# Fitting a nanobody to an acyl carrier protein

The starting design is a nanobody whose three binding loops, CDR1 to CDR3, sit against an acyl carrier protein from Ruminococcus. All structures and binding outcomes here are computational estimates, and none has been measured.

Target sequence: MNNAIADQIKKMLVENLRIPENILTYDSELFGDEIGLDSIDSIEIVAGIDTLFGIDMTGADREHFQSIRALTEYVESKQG

Starting nanobody, numbered sequentially rather than by an antibody scheme: QVQLVESGGGSVQPGESLRLSCQASGRLSSFSRVAWYRQAPGKQRELVARISSWGRTDYGDSAWGRFTISRDNTRNTVYLQMTSLNVEDTAVYYCNGAKVAPGSIFADIEYWGRGTQVTVSS

Modelled complex:
């Protein structure tokens, strides 16, 4: 996993969704009971990834959204 | 099935305050967000305020600066503190809870209360 990409995604989640930084790790469950994001947040994540990396995630399976690590690995797979 | 029950509505004069409560029959923490909407006669239902499970608040234009949403998970209750009320605030106020659907992170399941009437008149 590219930590620079992961840190950009973490910063985007903190800034755009106003999630407290201290509860986010690379493996935090974004849509489970740990964080609890919903469909509005999913749309913001898709927009943020497009802004940061130029990658369209609108068709990606839900497994790629489950954590910062999953998002990072998806981004890496589309860059290379 | 979680039920949402609003209370605290009533009749007040312009400039007065009211606090609305929305109590959940199950765990309030199971919602990703809880919101207050209102609908005045002849108007479309509009967002008043919402609060996420981590505490992010968002306010509709009509409520900004005058209303405050808060949540108390130990009492399973979300509050709407309304101040500086005016006649345009007369409406039925609805509590709404949402959580992500089991099959898709792009879809929510929503729950609605029956509403509580707020009337502001001199």
């Amino acid at each position: 996993m590219n930590n620079a990409i992961a840190d950009q995604i973490k910063k985007m989640l903190v800034e755009n969704l106003r999630i407290p930084e201290n509860i986010l790790t690379y493996d935090s469950e974004l849509f489970g009971d740990e964080i609890g994001l919903d469909s509005i947040d999913s749309i913001e994540i898709v927009a943020g990834i497009d802004t940061l990396f130029g990658i369209d995630m609108t068709g990606a399976d839900r497994e790629h959204f489950q954590s910062i690590r999953a998002l990072t690995e998806y981004v890496e797979s589309k860059q290379g | 099935q979680v039920q949402l029950v609003e209370s605290g509505g009533g009749s007040v004069q312009p400039g007065e305050s009211l606090r609305l409560s929305c109590q959940a029959s199950g765990r309030l923490s199971s919602f990703s967000r809880v919101a207050w909407y209102r609908q005045a006669p002849g108007k479309q239902r509009e967002l008043v305020a919402r609060i996420s499970s981590w505490g992010r608040t968002d306010y509709g234009d009509s409520a900004w600066g005058r209303f405050t949403i808060s949540r108390d998970n130990t009492r399973n209750t979300v509050y709407l503190q309304m101040t500086s009320l005016n006649v345009e605030d007369t409406a039925v106020y609805y509590c709404n809870g949402a959580k992500v659907a089991p099959g898709s992170i792009f879809a929510d399941i929503e729950y609605w209360g029956r509403g509580t009437q707020v009337t502001v008149s001199s």

In CDR1, S32 and R33 meet the target's G36, D38 and I40. In CDR2, W54 lies against the target's I19, P20 and L37, while R56 and D58 form salt bridges with its E44 and R18. In CDR3, I105 and F106 cover a patch around the target's S42 and F65, and D108 hydrogen-bonds to its S39. Each variant is compared with the baseline, the best design so far.

1. There is reason to expect that W54Q, in CDR2, weakens binding. The tryptophan rests against the target's I19, P20 and L37 and hydrogen-bonds to the backbone of L17 and R18. With glutamine, the model finds no reliable placement for the nanobody. A flexible polar side chain is probably a poor replacement for a broad ring on this nonpolar surface.

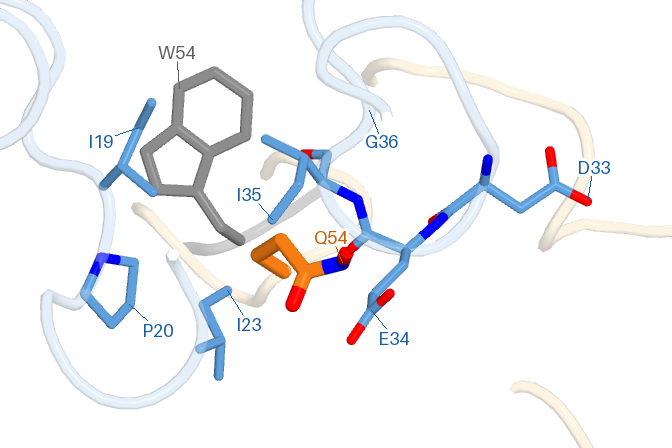
W54Q near the target's I19, P20 and I35, with the old side chain in gray, the new one in orange and target residues in blue. These views use one predicted model apiece and draw its polar contacts as dashes; the discussion ignores those that don't recur across predictions.

2. In this binder, S53R and D58L in CDR2, with I105V in CDR3, are predicted to boost binding greatly. Where serine bonded to the target's I35 backbone, the longer R53 reaches the backbone of D33 and E34. L58 gives up the salt bridge to the target's R18, while V105 keeps isoleucine's contacts with its F31, S42, R62 and F65. The binder's R50 also gains contact with the target's I40. No substitution can take sole credit, and all three enter the baseline.

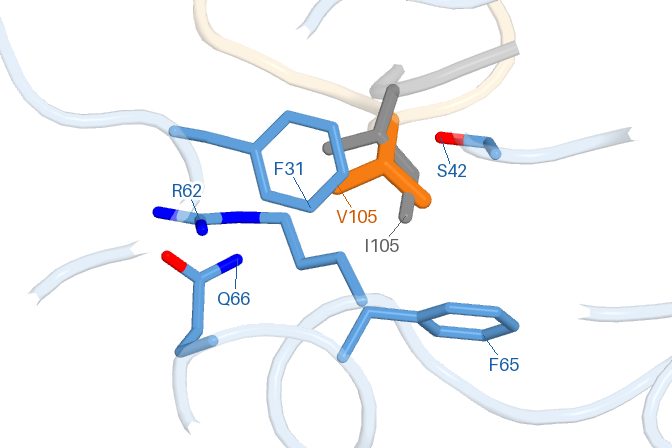
I105V beside the target's F31, S42, R62 and F65.

3. With V100Y in CDR3, predicted affinity falls far below the baseline. Valine touches the target's F31 and D38. Tyrosine keeps F31, trades D38 for G32 and hydrogen-bonds to D33, while the binder's F106 loses the target's V46. The large ring may disturb the seating of the loop more than its new bond can repay.

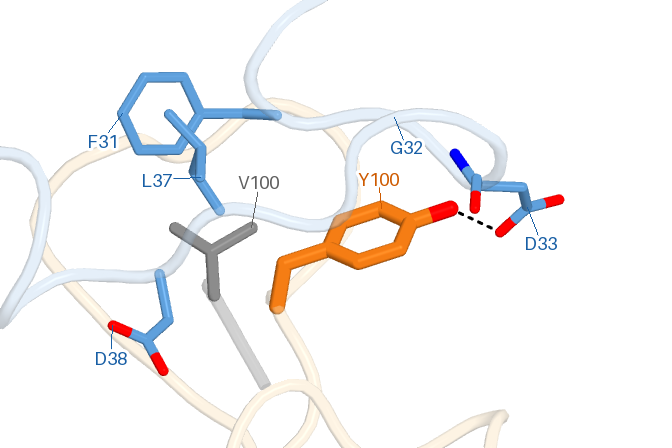
V100Y with the target's F31, G32, D33 and D38.

4. The substitution V100L is expected to make binding weaker. Leucine touches the same target residues as valine, F31 and D38, so the contacts do not explain the loss. Taken with the tyrosine result, it suggests that this position suits a compact side chain.

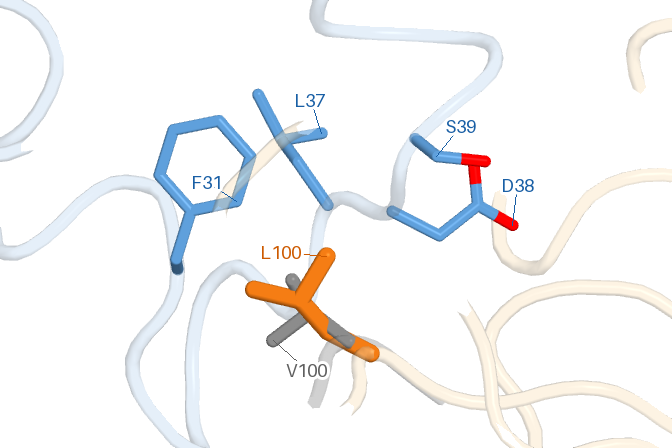
V100L next to the target's F31 and D38.

5. Together, S32G, R50D and G103T, one in each loop, reduce predicted binding. Serine's bond to the target's G36 backbone disappears, leaving glycine only grazing G36 and D38. D50 loses arginine's contact with the target's I40 and brings negative charge toward an acidic surface. Position 103 just brushes the target's R62 either way. The binder's R56 also loses its hold on the target's N16, L17 and R18, so there are several possible causes.

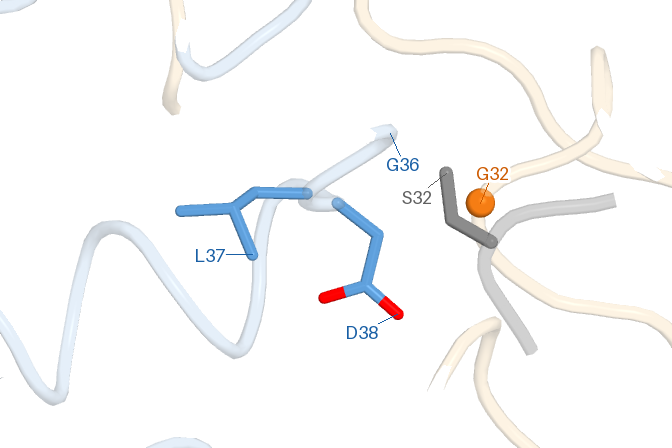
S32G beside the target's G36, L37 and D38.

6. The variant with S32D in CDR1 and P102G and V105T in CDR3 roughly matches the baseline in predicted affinity. The pose shifts. D32 exchanges the bond to the target's G36 for bonds to S39, despite sitting near the like-charged D38. G102 drops proline's faint contact with the target's R62, and T105 leaves valine's nonpolar contacts, bonding to R62 through its backbone. The binder's R33 loses its salt bridge but bonds to the target's S39. Gains and losses seem to cancel, and the baseline stays.

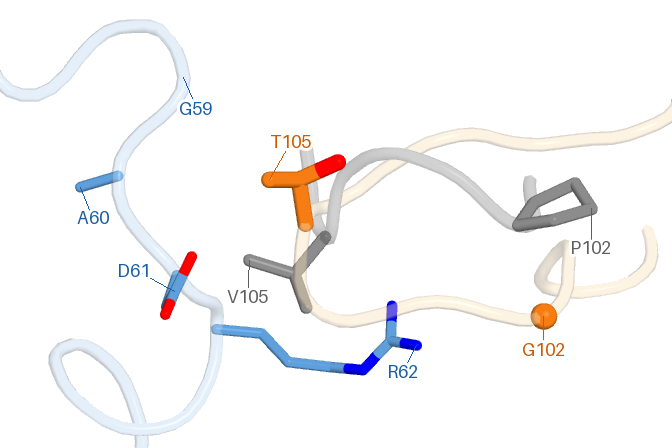
V105T and P102G near the target's D61 and R62, with the old binder laid onto the new pose.

7. There is reason to expect that W54Y leaves binding about as strong as before. In the baseline, tryptophan lies against the target's R18, I19, P20, I23 and I35 and bonds to the I35 backbone. Tyrosine keeps that bond and the contacts with R18, I19 and P20. Given the glutamine result, an aromatic face seems to be what matters. The baseline keeps tryptophan.

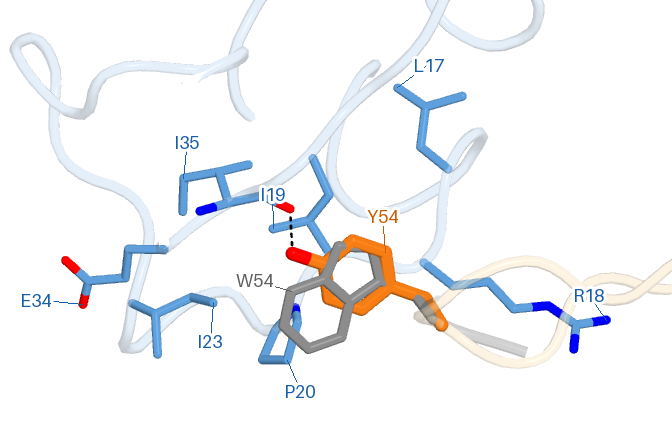
W54Y against the target's R18, I19, P20 and I35.

8. In this binder, G55A in CDR2 does not appreciably alter predicted binding. Both residues hydrogen-bond to the target's R18 through their own backbone, which needs no side chain. The added methyl appears to be tolerated here, but it is not carried forward.

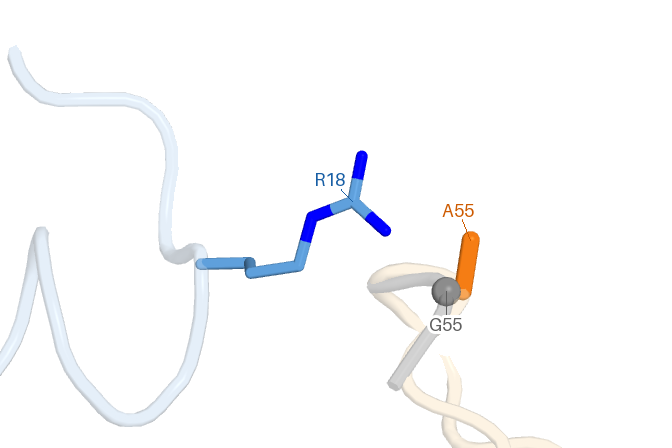
G55A beside the target's R18.

9. With V105L, modelled affinity drops sharply. Leucine still touches the target's F31, R62 and F65, but loses valine's contact and backbone bond with S42. The binder's V100 and F106 also lose the target's F31 and V46, respectively. Valine and the original isoleucine both branch next to the backbone, whereas leucine branches farther out, so shape may matter more than hydrophobicity alone.

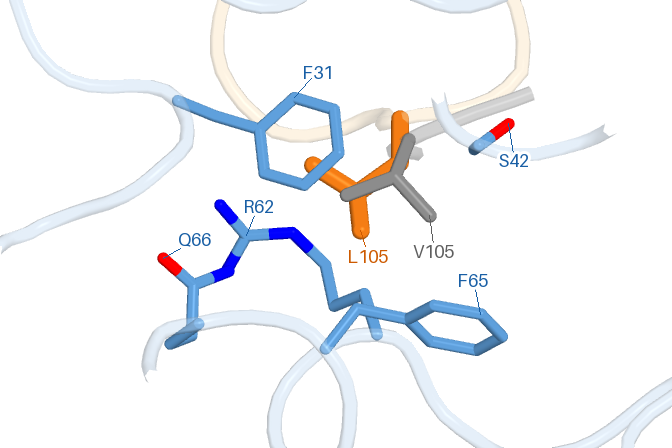
V105L among the target's F31, S42, R62 and F65.

10. The CDR3 substitutions S104Y, V105R and D108Y are expected to weaken binding greatly. Y104 loses serine's slight touch on the target's R62. R105 leaves the F31 and F65 patch for Q66 and a salt bridge with E29. Y108 gives up aspartate's bonds to the target's S39, meeting L37 and D38 instead. Although the binder's R50 gains salt bridges to the target's D38 and D41, these apparently cannot replace the original CDR3 fit.

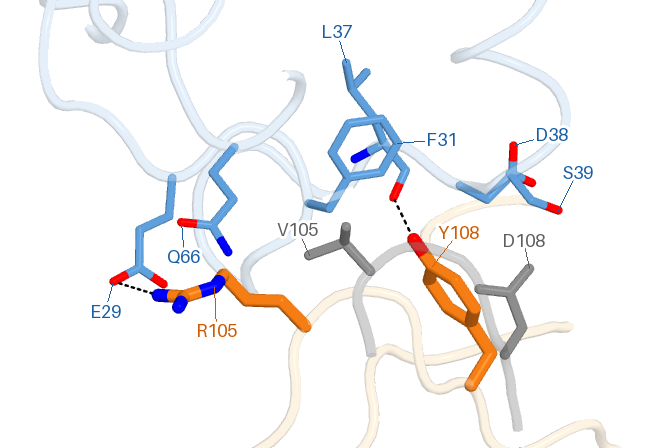
V105R and D108Y with the target's E29, L37, D38 and Q66, with the old binder laid onto the new pose.

11. The binder's own F31L, in CDR1, boosts predicted binding. Neither phenylalanine nor leucine makes lasting contact with the target, so the effect is presumably indirect. In CDR3, G103 gains a backbone bond to the target's R62 and F106 settles against that arginine, while V105 lets go of S42 and F106 of V46. L31 joins the baseline.

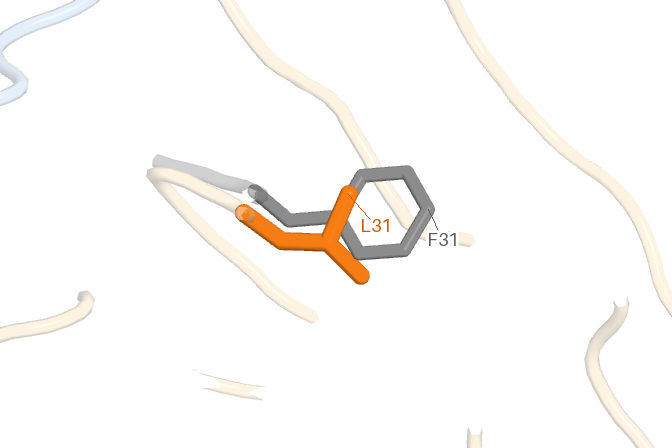
The binder's F31L, with no target residue close enough to be drawn.

12. Combining G55A, G103P and V105A lowers predicted affinity relative to the baseline. This time A55 loses the backbone bond to the target's R18, while P103 retains glycine's link to R62. A105 keeps the target's F31 and regains the S42 bond, but no longer touches R62 or F65. Alanine may underfill that patch, though the variant does not isolate it.

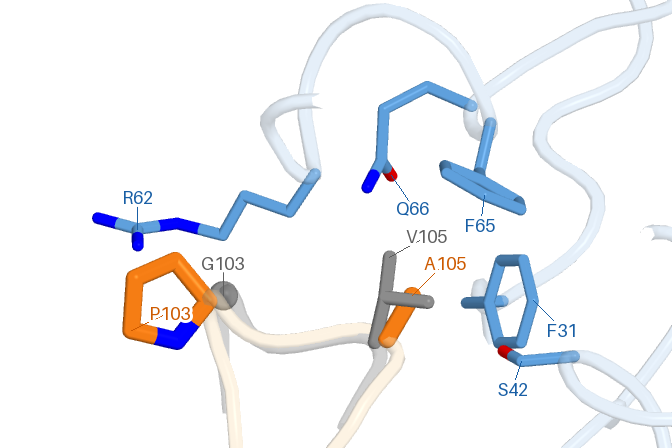
V105A and G103P near the target's F31, S42, R62 and F65.

13. There is reason to expect that R33N, R53W and R56K together make binding much weaker. In the baseline, R33 pairs with the target's D38, R53 bonds to the D33 and E34 backbone, and R56 pairs with E44 and bonds to the N16 backbone. The variant yields no dependable pose. Arginine's charge and multiple hydrogen-bond donors plausibly suit these sites, but the individual effects cannot be separated.

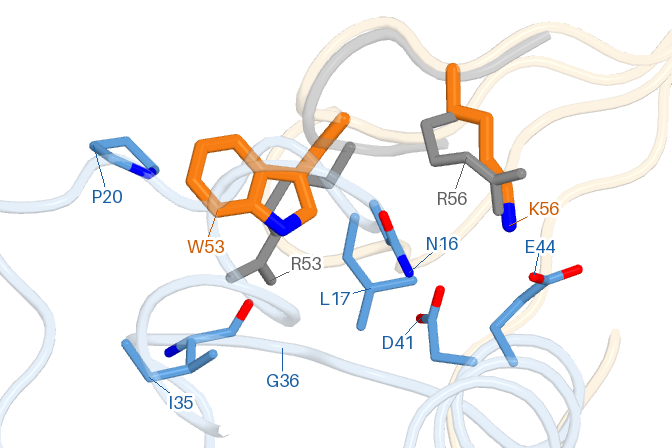
R56K and R53W near the target's N16, I35 and E44, with the variant laid onto the earlier design's pose.

14. In this binder, R53S, L58D and V105P cause a large loss in predicted binding. The first two restore starting residues, removing the arginine that reaches the target's D33 and E34 and putting charge back where leucine has no regular partner. Proline replaces the valine lying against the target's F31, R62 and F65, and may distort CDR3. No convincing complex emerges, so the cause remains open.

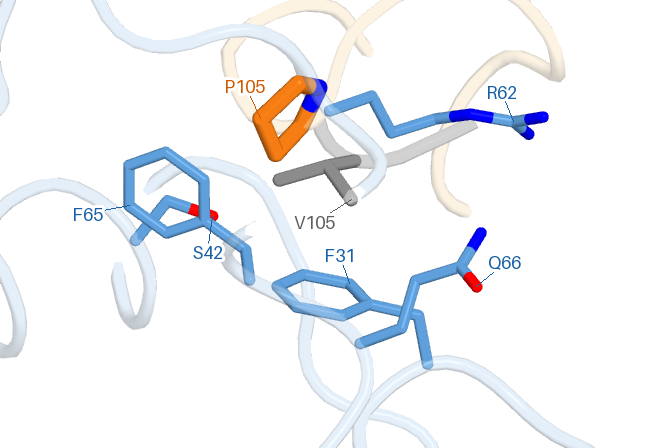
V105P with the target's F31, R62 and F65.

15. With D108E in CDR3, computed affinity falls far below the baseline. Aspartate bonds to both the side chain and backbone of the target's S39. Glutamate keeps only the backbone bond and presses against the negatively charged D38. The binder's G103 and V105 also lose the target's R62 and F65, respectively. The charge is unchanged, so the extra length is the likely problem.

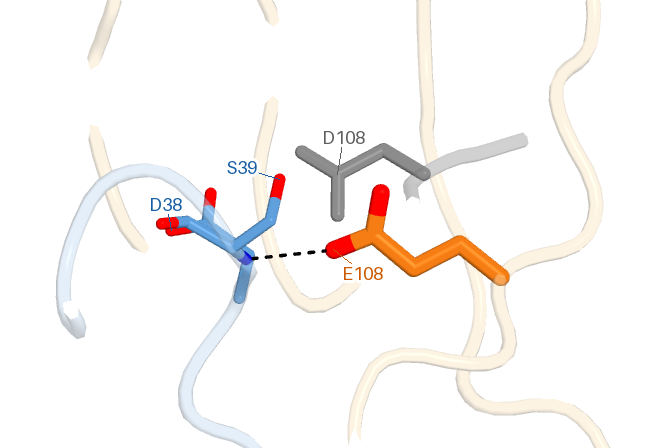
D108E beside the target's D38 and S39.

16. The combination of R33Y, R50I and R56M is expected to weaken binding severely. It removes the arginines that form salt bridges with the target's D38 and E44, along with R50, which leans on I40. The model cannot place this variant with confidence. Losing so much positive charge against an acidic target is a plausible reason.

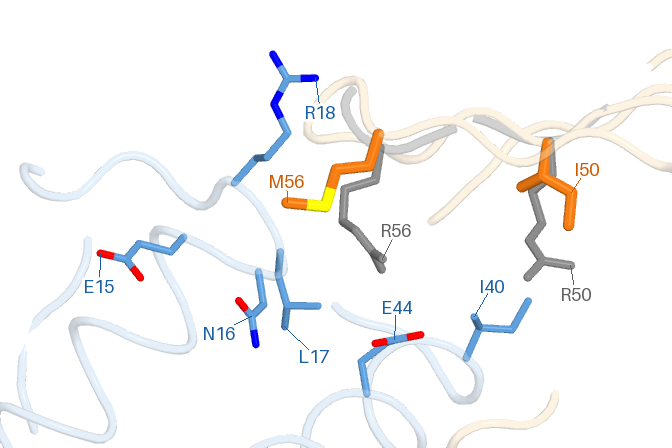
R56M and R50I near the target's N16, R18, I40 and E44, with the variant laid onto the earlier design's pose.

The best design overall is variant 11, carrying F31L, S53R, D58L and I105V. It has a confidently modelled interface and is predicted to bind far better than the start.

Final sequence: QVQLVESGGGSVQPGESLRLSCQASGRLSSLSRVAWYRQAPGKQRELVARISRWGRTLYGDSAWGRFTISRDNTRNTVYLQMTSLNVEDTAVYYCNGAKVAPGSVFADIEYWGRGTQVTVSS

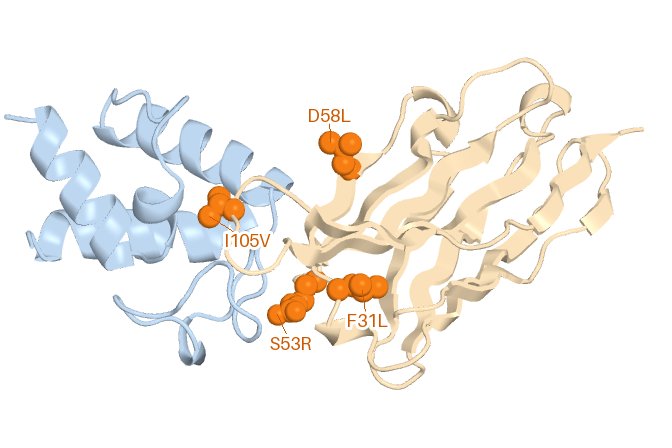
The final complex, with the target in pale blue, the binder in pale orange and side chains that differ from the start as orange spheres.

For this target, the predictions favor an aromatic residue at binder position 54, tryptophan or tyrosine, over the target's I19 and P20. They favor compact valines at 100 and 105 against the target's F31, with V105 and F106 covering its R62 and F65. Position 108 does best with a short aspartate bonding to the target's S39, and leucine at binder position 31 seems to help indirectly.

The favored design also has arginines at 33, 50, 53 and 56, facing the target's D38, I40, D33–E34 backbone and E44, respectively, though these were only ever changed in combinations. The predictions argue against replacing several of those arginines at once, putting glutamine at 54, enlarging 100, using leucine at 105 or lengthening the acid at 108.